A glycine in a loop of the bacterial toxin CcdB, with a second glycine beside it, marked the site recognized by this nanobody design. Having no side chains, the pair left their backbone exposed between a strand and its neighboring surface.

Target sequence: MARYDVFRNAAPRGGRDTPFLLDVQADLLSSLCTRVVVPLRLASGIPRPARTLQPCFTVGGVDVVMDTPAIVGAPVGALGERVGSLAPDGAVILAAIDLLLTGA

Starting nanobody: QVQLVESGGGLVQPGGSLRLSCAASGFTFSKYAMSWVRQAPGEGFEWVSSILSDGATYDGDSAKGRFTTSRDDAKNTLYLQMSNLQPEDTGVYYCATPTTGSRGTGYSSWGQGTQVTVSS

A model of the two together, with the target as the first chain:
Amino acid sequence: MARYDVFRNAAPRGGRDTPFLLDVQADLLSSLCTRVVVPLRLASGIPRPARTLQPCFTVGGVDVVMDTPAIVGAPVGALGERVGSLAPDGAVILAAIDLLLTGA
Amino acid sequence: QVQLVESGGGLVQPGGSLRLSCAASGFTFSKYAMSWVRQAPGEGFEWVSSILSDGATYDGDSAKGRFTTSRDDAKNTLYLQMSNLQPEDTGVYYCATPTTGSRGTGYSSWGQGTQVTVSS
């Protein structure tokens, strides 16, 4: 698994509202039993996403919002099938995380 | 090398049903999400539905309650069962391979489309 990989949400309560998890953990740390992930929620669940903080993506034809304030460490068992990568959008993703952590 | 071929379109009366098929080749179908997209005359493209590799489906407003999307990975085939069709459903229906990225990123491959006409 690599940074910016997108996984199906396999968590026990991973429902239709949060179909995917975005891996934001550095690749150097890939041996850990957890990953730092950001939920990718259905766009209908966040109709007014905060600019910069909650960027919008499409994964597998499904419109989602990166719910950056819900960033969490997840056990690797909560990560389902890899469904794609948002690596080309890495700058937008890091800007959202930087805003969360530093307020800039 | 990716090929998507839609079929099953035709002329149907209001309230009728149609089943569209999309035969896929040139990629590992079972590993990819698939989408149905339609275009009415003089309109832009409208997302109808998507189905993920694990079979989970997500429907656009036009499809909710009337259309069912399914896949048969053994046959490399995507299906759209349409019911209670209305004149507003008239258009060309495409199967497509959705991309992952910025919102509005679109689709990497398209079929030729199949015409659905709902008219009395």

Numbering runs sequentially along each chain and follows no antibody scheme. All structures and outcomes were computed, and none rests on measured affinity.

At the start, the binder's CDR2 lay against target R8, F20, L42 and V62, while CDR3 ran past target T58 and V59 toward L86 and D89. The glycines, target G60 and G61, sat between these patches. Each variant was made from, and compared with, the best design so far.

## Variant 1: L52→M

Binder L52, in CDR2, rested against target R8 and F20. With L52→M, the design was less likely to bind, by the model, and the edit was dropped. No reliable pose emerged. Methionine is similarly hydrophobic but more flexible, and may have held this patch less firmly in the starting design.

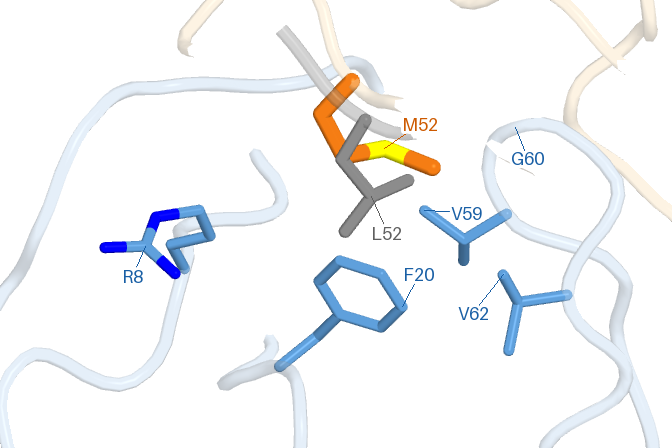
L52→M beside target R8, F20 and V62, with the old side chain in gray, the new one in orange and the target's residues in blue. These views use one predicted model apiece and draw its polar contacts as dashes; only those that persist from model to model count as bonds in the text.

## Variant 2: T99→L

T99→L changed a CDR3 residue that only grazed target T58, G60 and G61. It was predicted to be strongly deleterious and was set aside. The model could not place the binder with confidence. So little contact explains little, though replacing a β-branched residue might have disturbed the loop as it then stood.

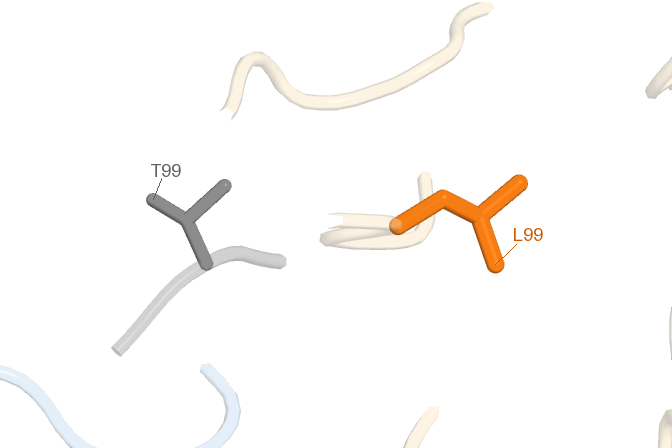
T99→L laid onto the earlier design's pose, with no target residue near enough to draw.

## Variant 3: S102→R

Further along CDR3, binder S102 hydrogen-bonded to target D89. S102→R made the design more likely to bind, by the model, and this variant became the best design so far.

The arginine lay against target F57, D89 and V92 and hydrogen-bonded to the backbone of C56. Its neighbor, binder R103, gained a backbone-to-backbone hydrogen bond with C56 and contact with target D63. Binder W47 also bonded to the backbone of target G61, while binder T57 lost its backbone bond to target R16. Arginine's long aliphatic stem probably covered a hydrophobic patch beyond serine's reach, helping to seat CDR3 along the target strand.

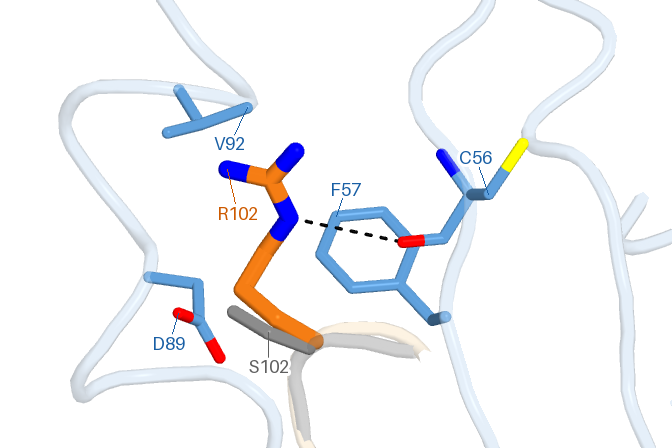
S102→R among target C56, F57, D89 and V92.

## Variant 4: T99→L

T99→L was tried again, now with R102 present and binder T99 still just brushing target T58, G60 and G61. This time the edit was predicted to be beneficial, and it was carried forward.

Leucine made the same marginal contacts, and binder T100 lost a hydrogen bond to the backbone of target G60, so the contacts did not explain the gain. Only residue 102 distinguished this test from the earlier one. Leucine's effect may have depended on how the rest of CDR3 was held.

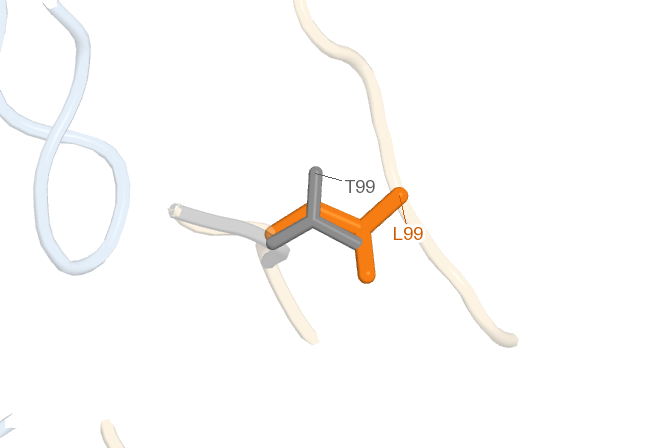
T99→L, with no target residue within drawing range.

## Variant 5: Y58→F

Y58→F removed the hydroxyl from a CDR2 ring that leaned on target L42 and V62. The prediction was neutral, and tyrosine stayed.

Phenylalanine kept those contacts and added target P19. Elsewhere, binder T100 regained its bond to G60, binder S50 lost its hold on G61, and binder D54 came close to the like-charged target E81. The ring seemed to matter more than the hydroxyl on this hydrophobic patch, though gains and losses may also have canceled out.

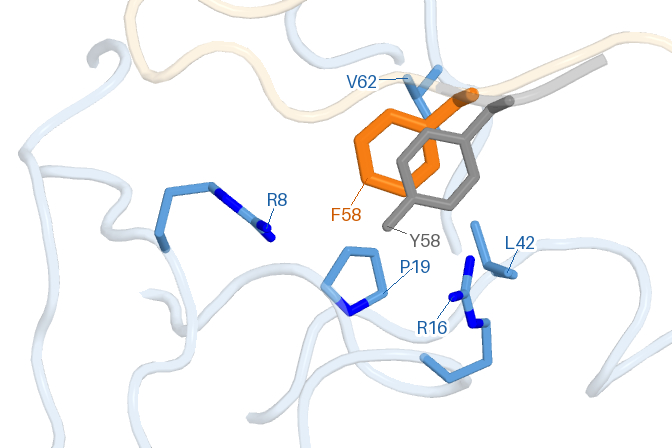
Y58→F near target P19, L42 and V62, with R8 and R16 also drawn.

## Variant 6: G101→A

Binder G101, in CDR3, formed a backbone-to-backbone hydrogen bond with target T58. G101→A left the design far less likely to bind, by the model, and was discarded. No dependable complex was obtained. Where two backbones approach this closely, even a methyl group may not fit, or the loop may have needed angles that glycine adopts most easily.

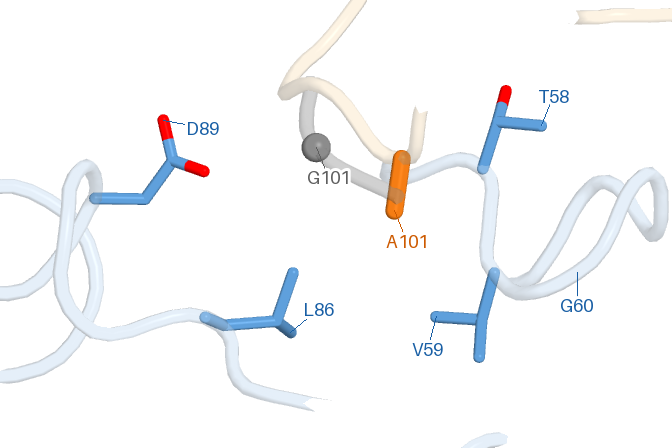
G101→A alongside target T58, V59, G60, L86 and D89.

## Variant 7: R103→N

In CDR3, binder R103 paired its backbone with target C56, lay against C56, F57 and D63, and formed a salt bridge with D63. R103→N was predicted to be highly deleterious, so arginine was retained.

Asparagine still touched C56 and F57 and made new hydrogen bonds to target T58 and the backbone of F57, while binder T100 bonded to G60 again. However, the backbone pairing with C56 and all contact with D63 disappeared. The new bonds apparently could not replace arginine's reach and charge.

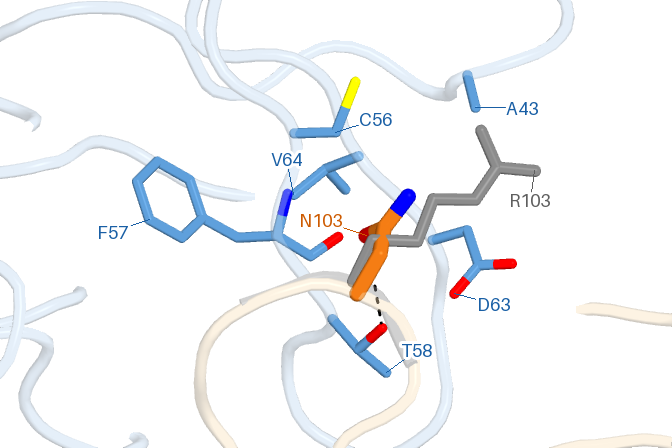
R103→N next to target C56, F57, T58 and D63.

## Variant 8: G104→Y

G104→Y put a large ring at a CDR3 position that had only skimmed target T58. By the model, binding became much less likely, and the edit went no further. The binder's placement was too uncertain to read contacts from. Tyrosine may have crowded the target strand or cost the loop a turn that relied on glycine.

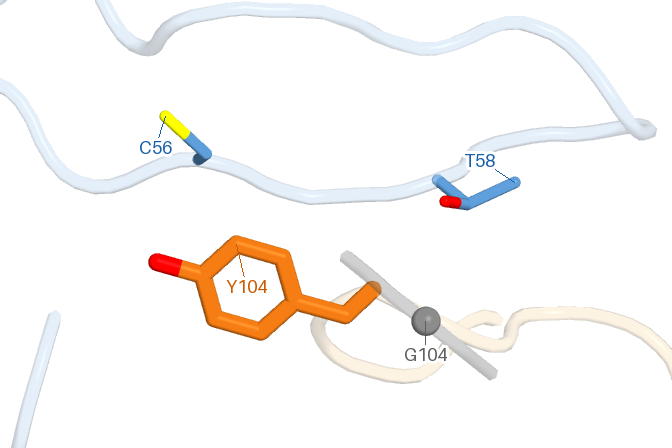
G104→Y close to target C56 and T58.

## Variant 9: L52→H

L52→H returned to the CDR2 leucine that sat against target R8 and F20. The predicted effect was severely deleterious, and leucine remained. No convincing pose was found. A rigid, polar imidazole was probably a poor substitute for an aliphatic side chain beside a phenyl ring and an arginine.

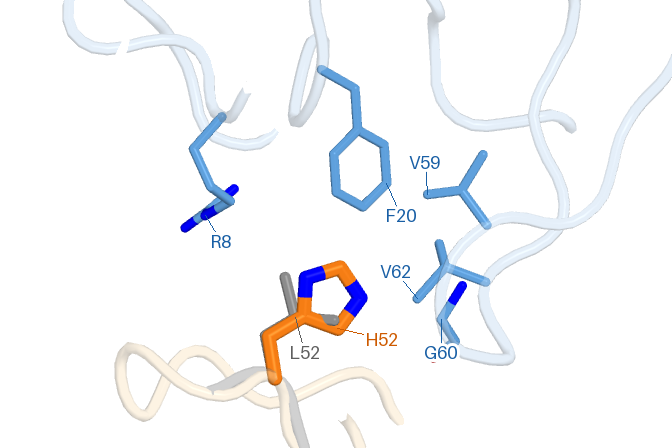
L52→H laid onto the earlier design's pose, near target R8, F20 and V62.

## Variant 10: R102→N

Binder R102 stretched across target F57, D89 and V92. Shortening it with R102→N made the design far less likely to bind, by the model, and the edit was rejected. The complex could not be modelled confidently. Like the original serine, asparagine is short and polar, and it presumably left F57 and V92 poorly covered.

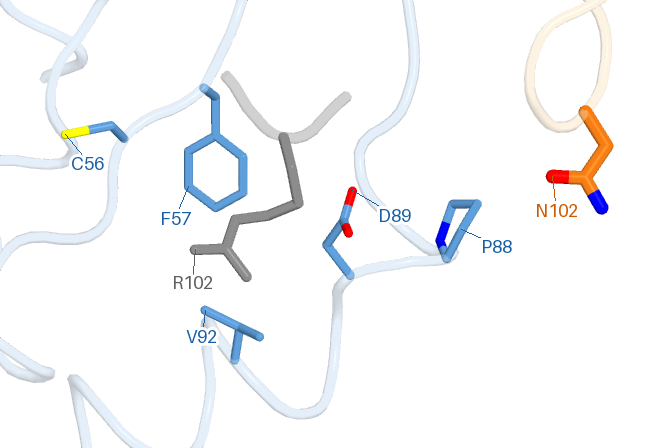
R102→N laid onto the earlier design's pose, with target C56, F57, D89 and V92.

## Variant 11: Y32→R

Binder Y32, in CDR1, had no consistent contact with the target. Y32→R was predicted to be beneficial and joined L99 and R102 in the best design so far. Arginine made no lasting contact either, so the interface offered no direct explanation. An effect on neighboring loops or on overall charge was possible.

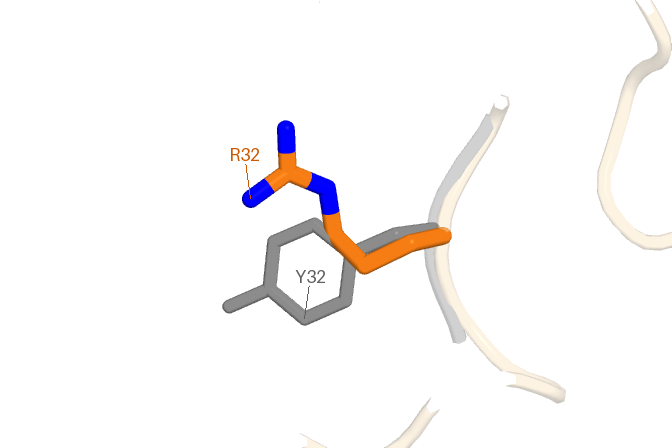
Y32→R, with no target residue close enough to show.

## Variant 12: S35→D

S35→D added a charge at the end of CDR1, where serine lightly touched target G60 and G61. The model rated this variant much less likely to bind, and it was abandoned. It gave no trustworthy pose. A carboxylate here may have been partly buried against the glycines, with no positive partner to offset the loss of water.

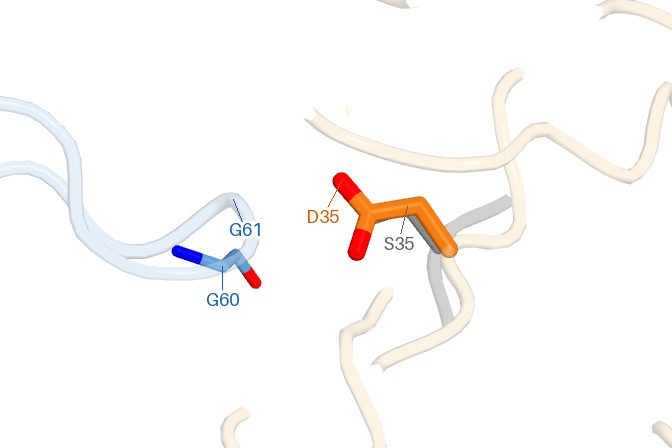
S35→D facing target G60 and G61.

## Variant 13: L52→M

L52→M was retested with R32, L99 and R102 in place, and with binder L52 still against target R8 and F20. It was now predicted to be neutral and was not adopted.

Methionine kept both contacts and reached target G60. Binder S50 moved its hydrogen bond from G61 to G60, binder A33 lost contact with G60, and binder D54 and Y58 gained contacts with R8. A better-anchored CDR3 may have let the interface absorb a rearrangement that the starting design could not.

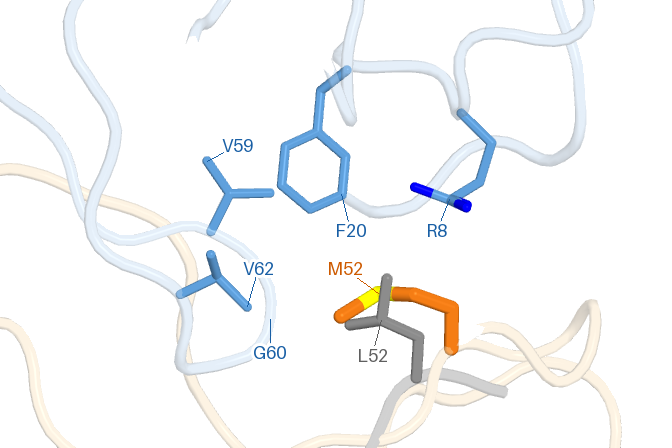
L52→M with target R8, F20, V59, G60 and V62.

## Variant 14: G101→F

G101→F placed an aromatic ring on the CDR3 residue whose backbone bonded to target T58. The prediction was strongly deleterious, and glycine was kept. The model settled on no credible pose. Since alanine had also fared badly, this position probably needed glycine's small size or backbone freedom.

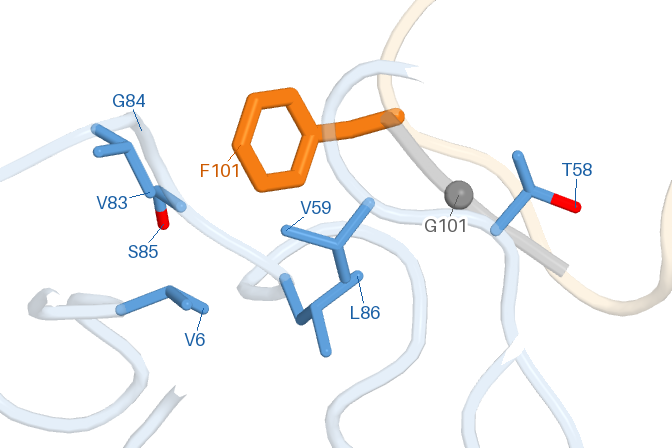
G101→F surrounded by target V6, T58, V59, V83 and L86.

## Variant 15: T105→S

Binder T105, late in CDR3, did not regularly meet the target. After T105→S, the design was about as likely to bind as before, by the model, so threonine stayed. Serine made only a glancing contact with target T58. Losing a methyl group at the edge of the interface seemed to matter little.

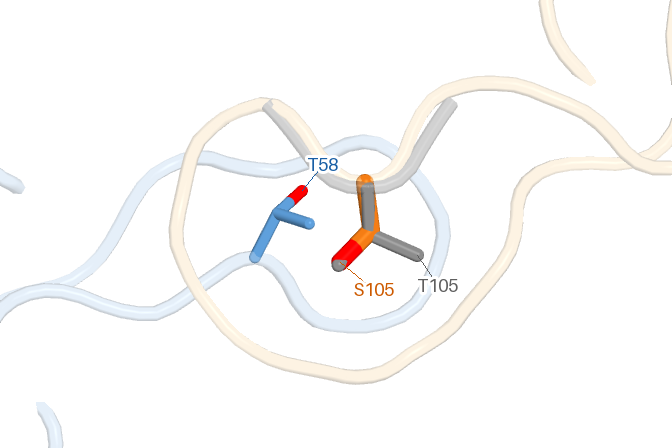
T105→S near target T58.

## Variant 16: L99→Y

L99→Y enlarged the CDR3 residue that lay at the fringe of target T58, G60 and G61. It was predicted to be markedly deleterious and was not kept.

Tyrosine touched the same residues just as lightly, while binder Y58 gained target P19 and binder T100 regained its bond to G60. These contacts did not account for the decline. As with the threonine and leucine results, position 99 may have acted through the shape of the loop.

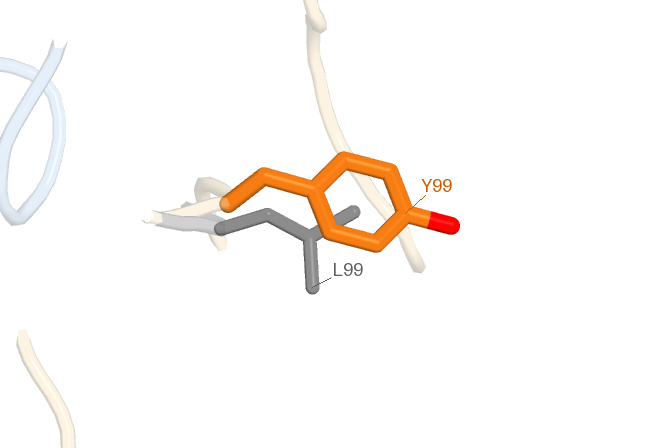
L99→Y, with no target residue near enough to appear.

## Variant 17: S50→E

Binder S50, in CDR2, sat against target G61 and hydrogen-bonded to its backbone. With S50→E, binding was far less likely, by the model, and serine was retained. No well-defined complex resulted. Glutamate was probably too long for this close approach and, like aspartate at 35, brought a charge that the glycine loop could not satisfy.

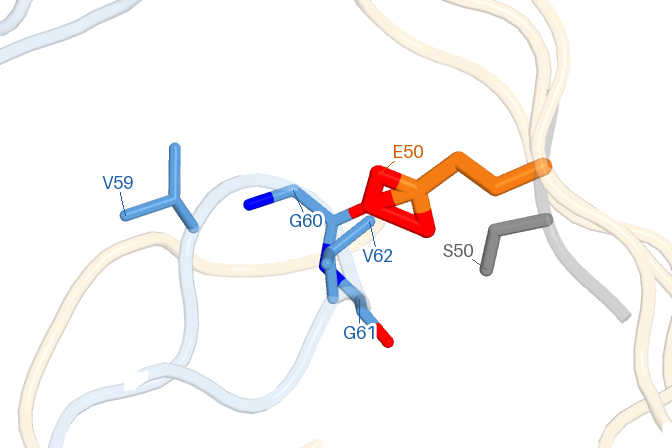
S50→E beside target V59, G60, G61 and V62.

## The resulting design and what the target favored

The best design overall was variant 11, carrying Y32→R, T99→L and S102→R. By the model, it was far more likely to bind than the start, although confidence in its interface was only moderate.

Final nanobody: QVQLVESGGGLVQPGGSLRLSCAASGFTFSKRAMSWVRQAPGEGFEWVSSILSDGATYDGDSAKGRFTTSRDDAKNTLYLQMSNLQPEDTGVYYCATPLTGRRGTGYSSWGQGTQVTVSS

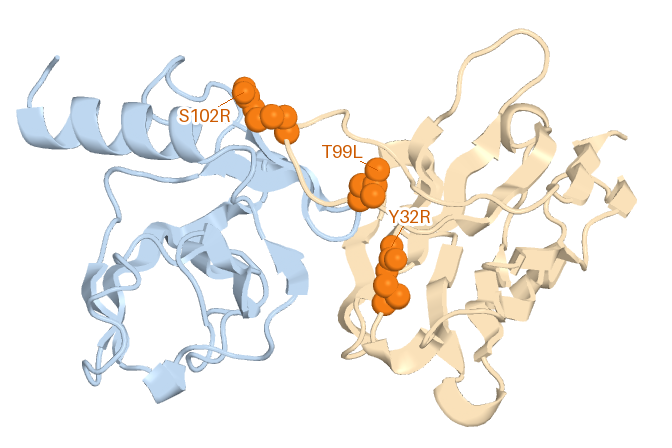
The whole final complex, with the target in pale blue, the binder in pale orange and the side chains that differ from the start as orange spheres.

The predictions favored a CDR3 lying backbone to backbone with target C56 and T58. That meant glycine at binder 101 and arginines at 102 and 103, reaching over target F57 toward V92, D89 and D63. Binder T100, never varied, covered target V59 and L86.

On the CDR2 side, they favored leucine at 52 against target R8 and F20, with methionine tolerated only in the later design. Either tyrosine or phenylalanine at 58 served against L42 and V62, and the unvaried binder D54 formed a salt bridge with R8. Small, uncharged binder residues, including A33, S50 and P98, met the glycine loop. R32 and L99 were favored without clear contact-based reasons, and L99 only once R102 was present.

The predictions argued against acidic residues at binder 35 or 50, a side chain at 101, tyrosine at 99 or 104, histidine at 52, and short polar replacements for the arginines at 102 and 103.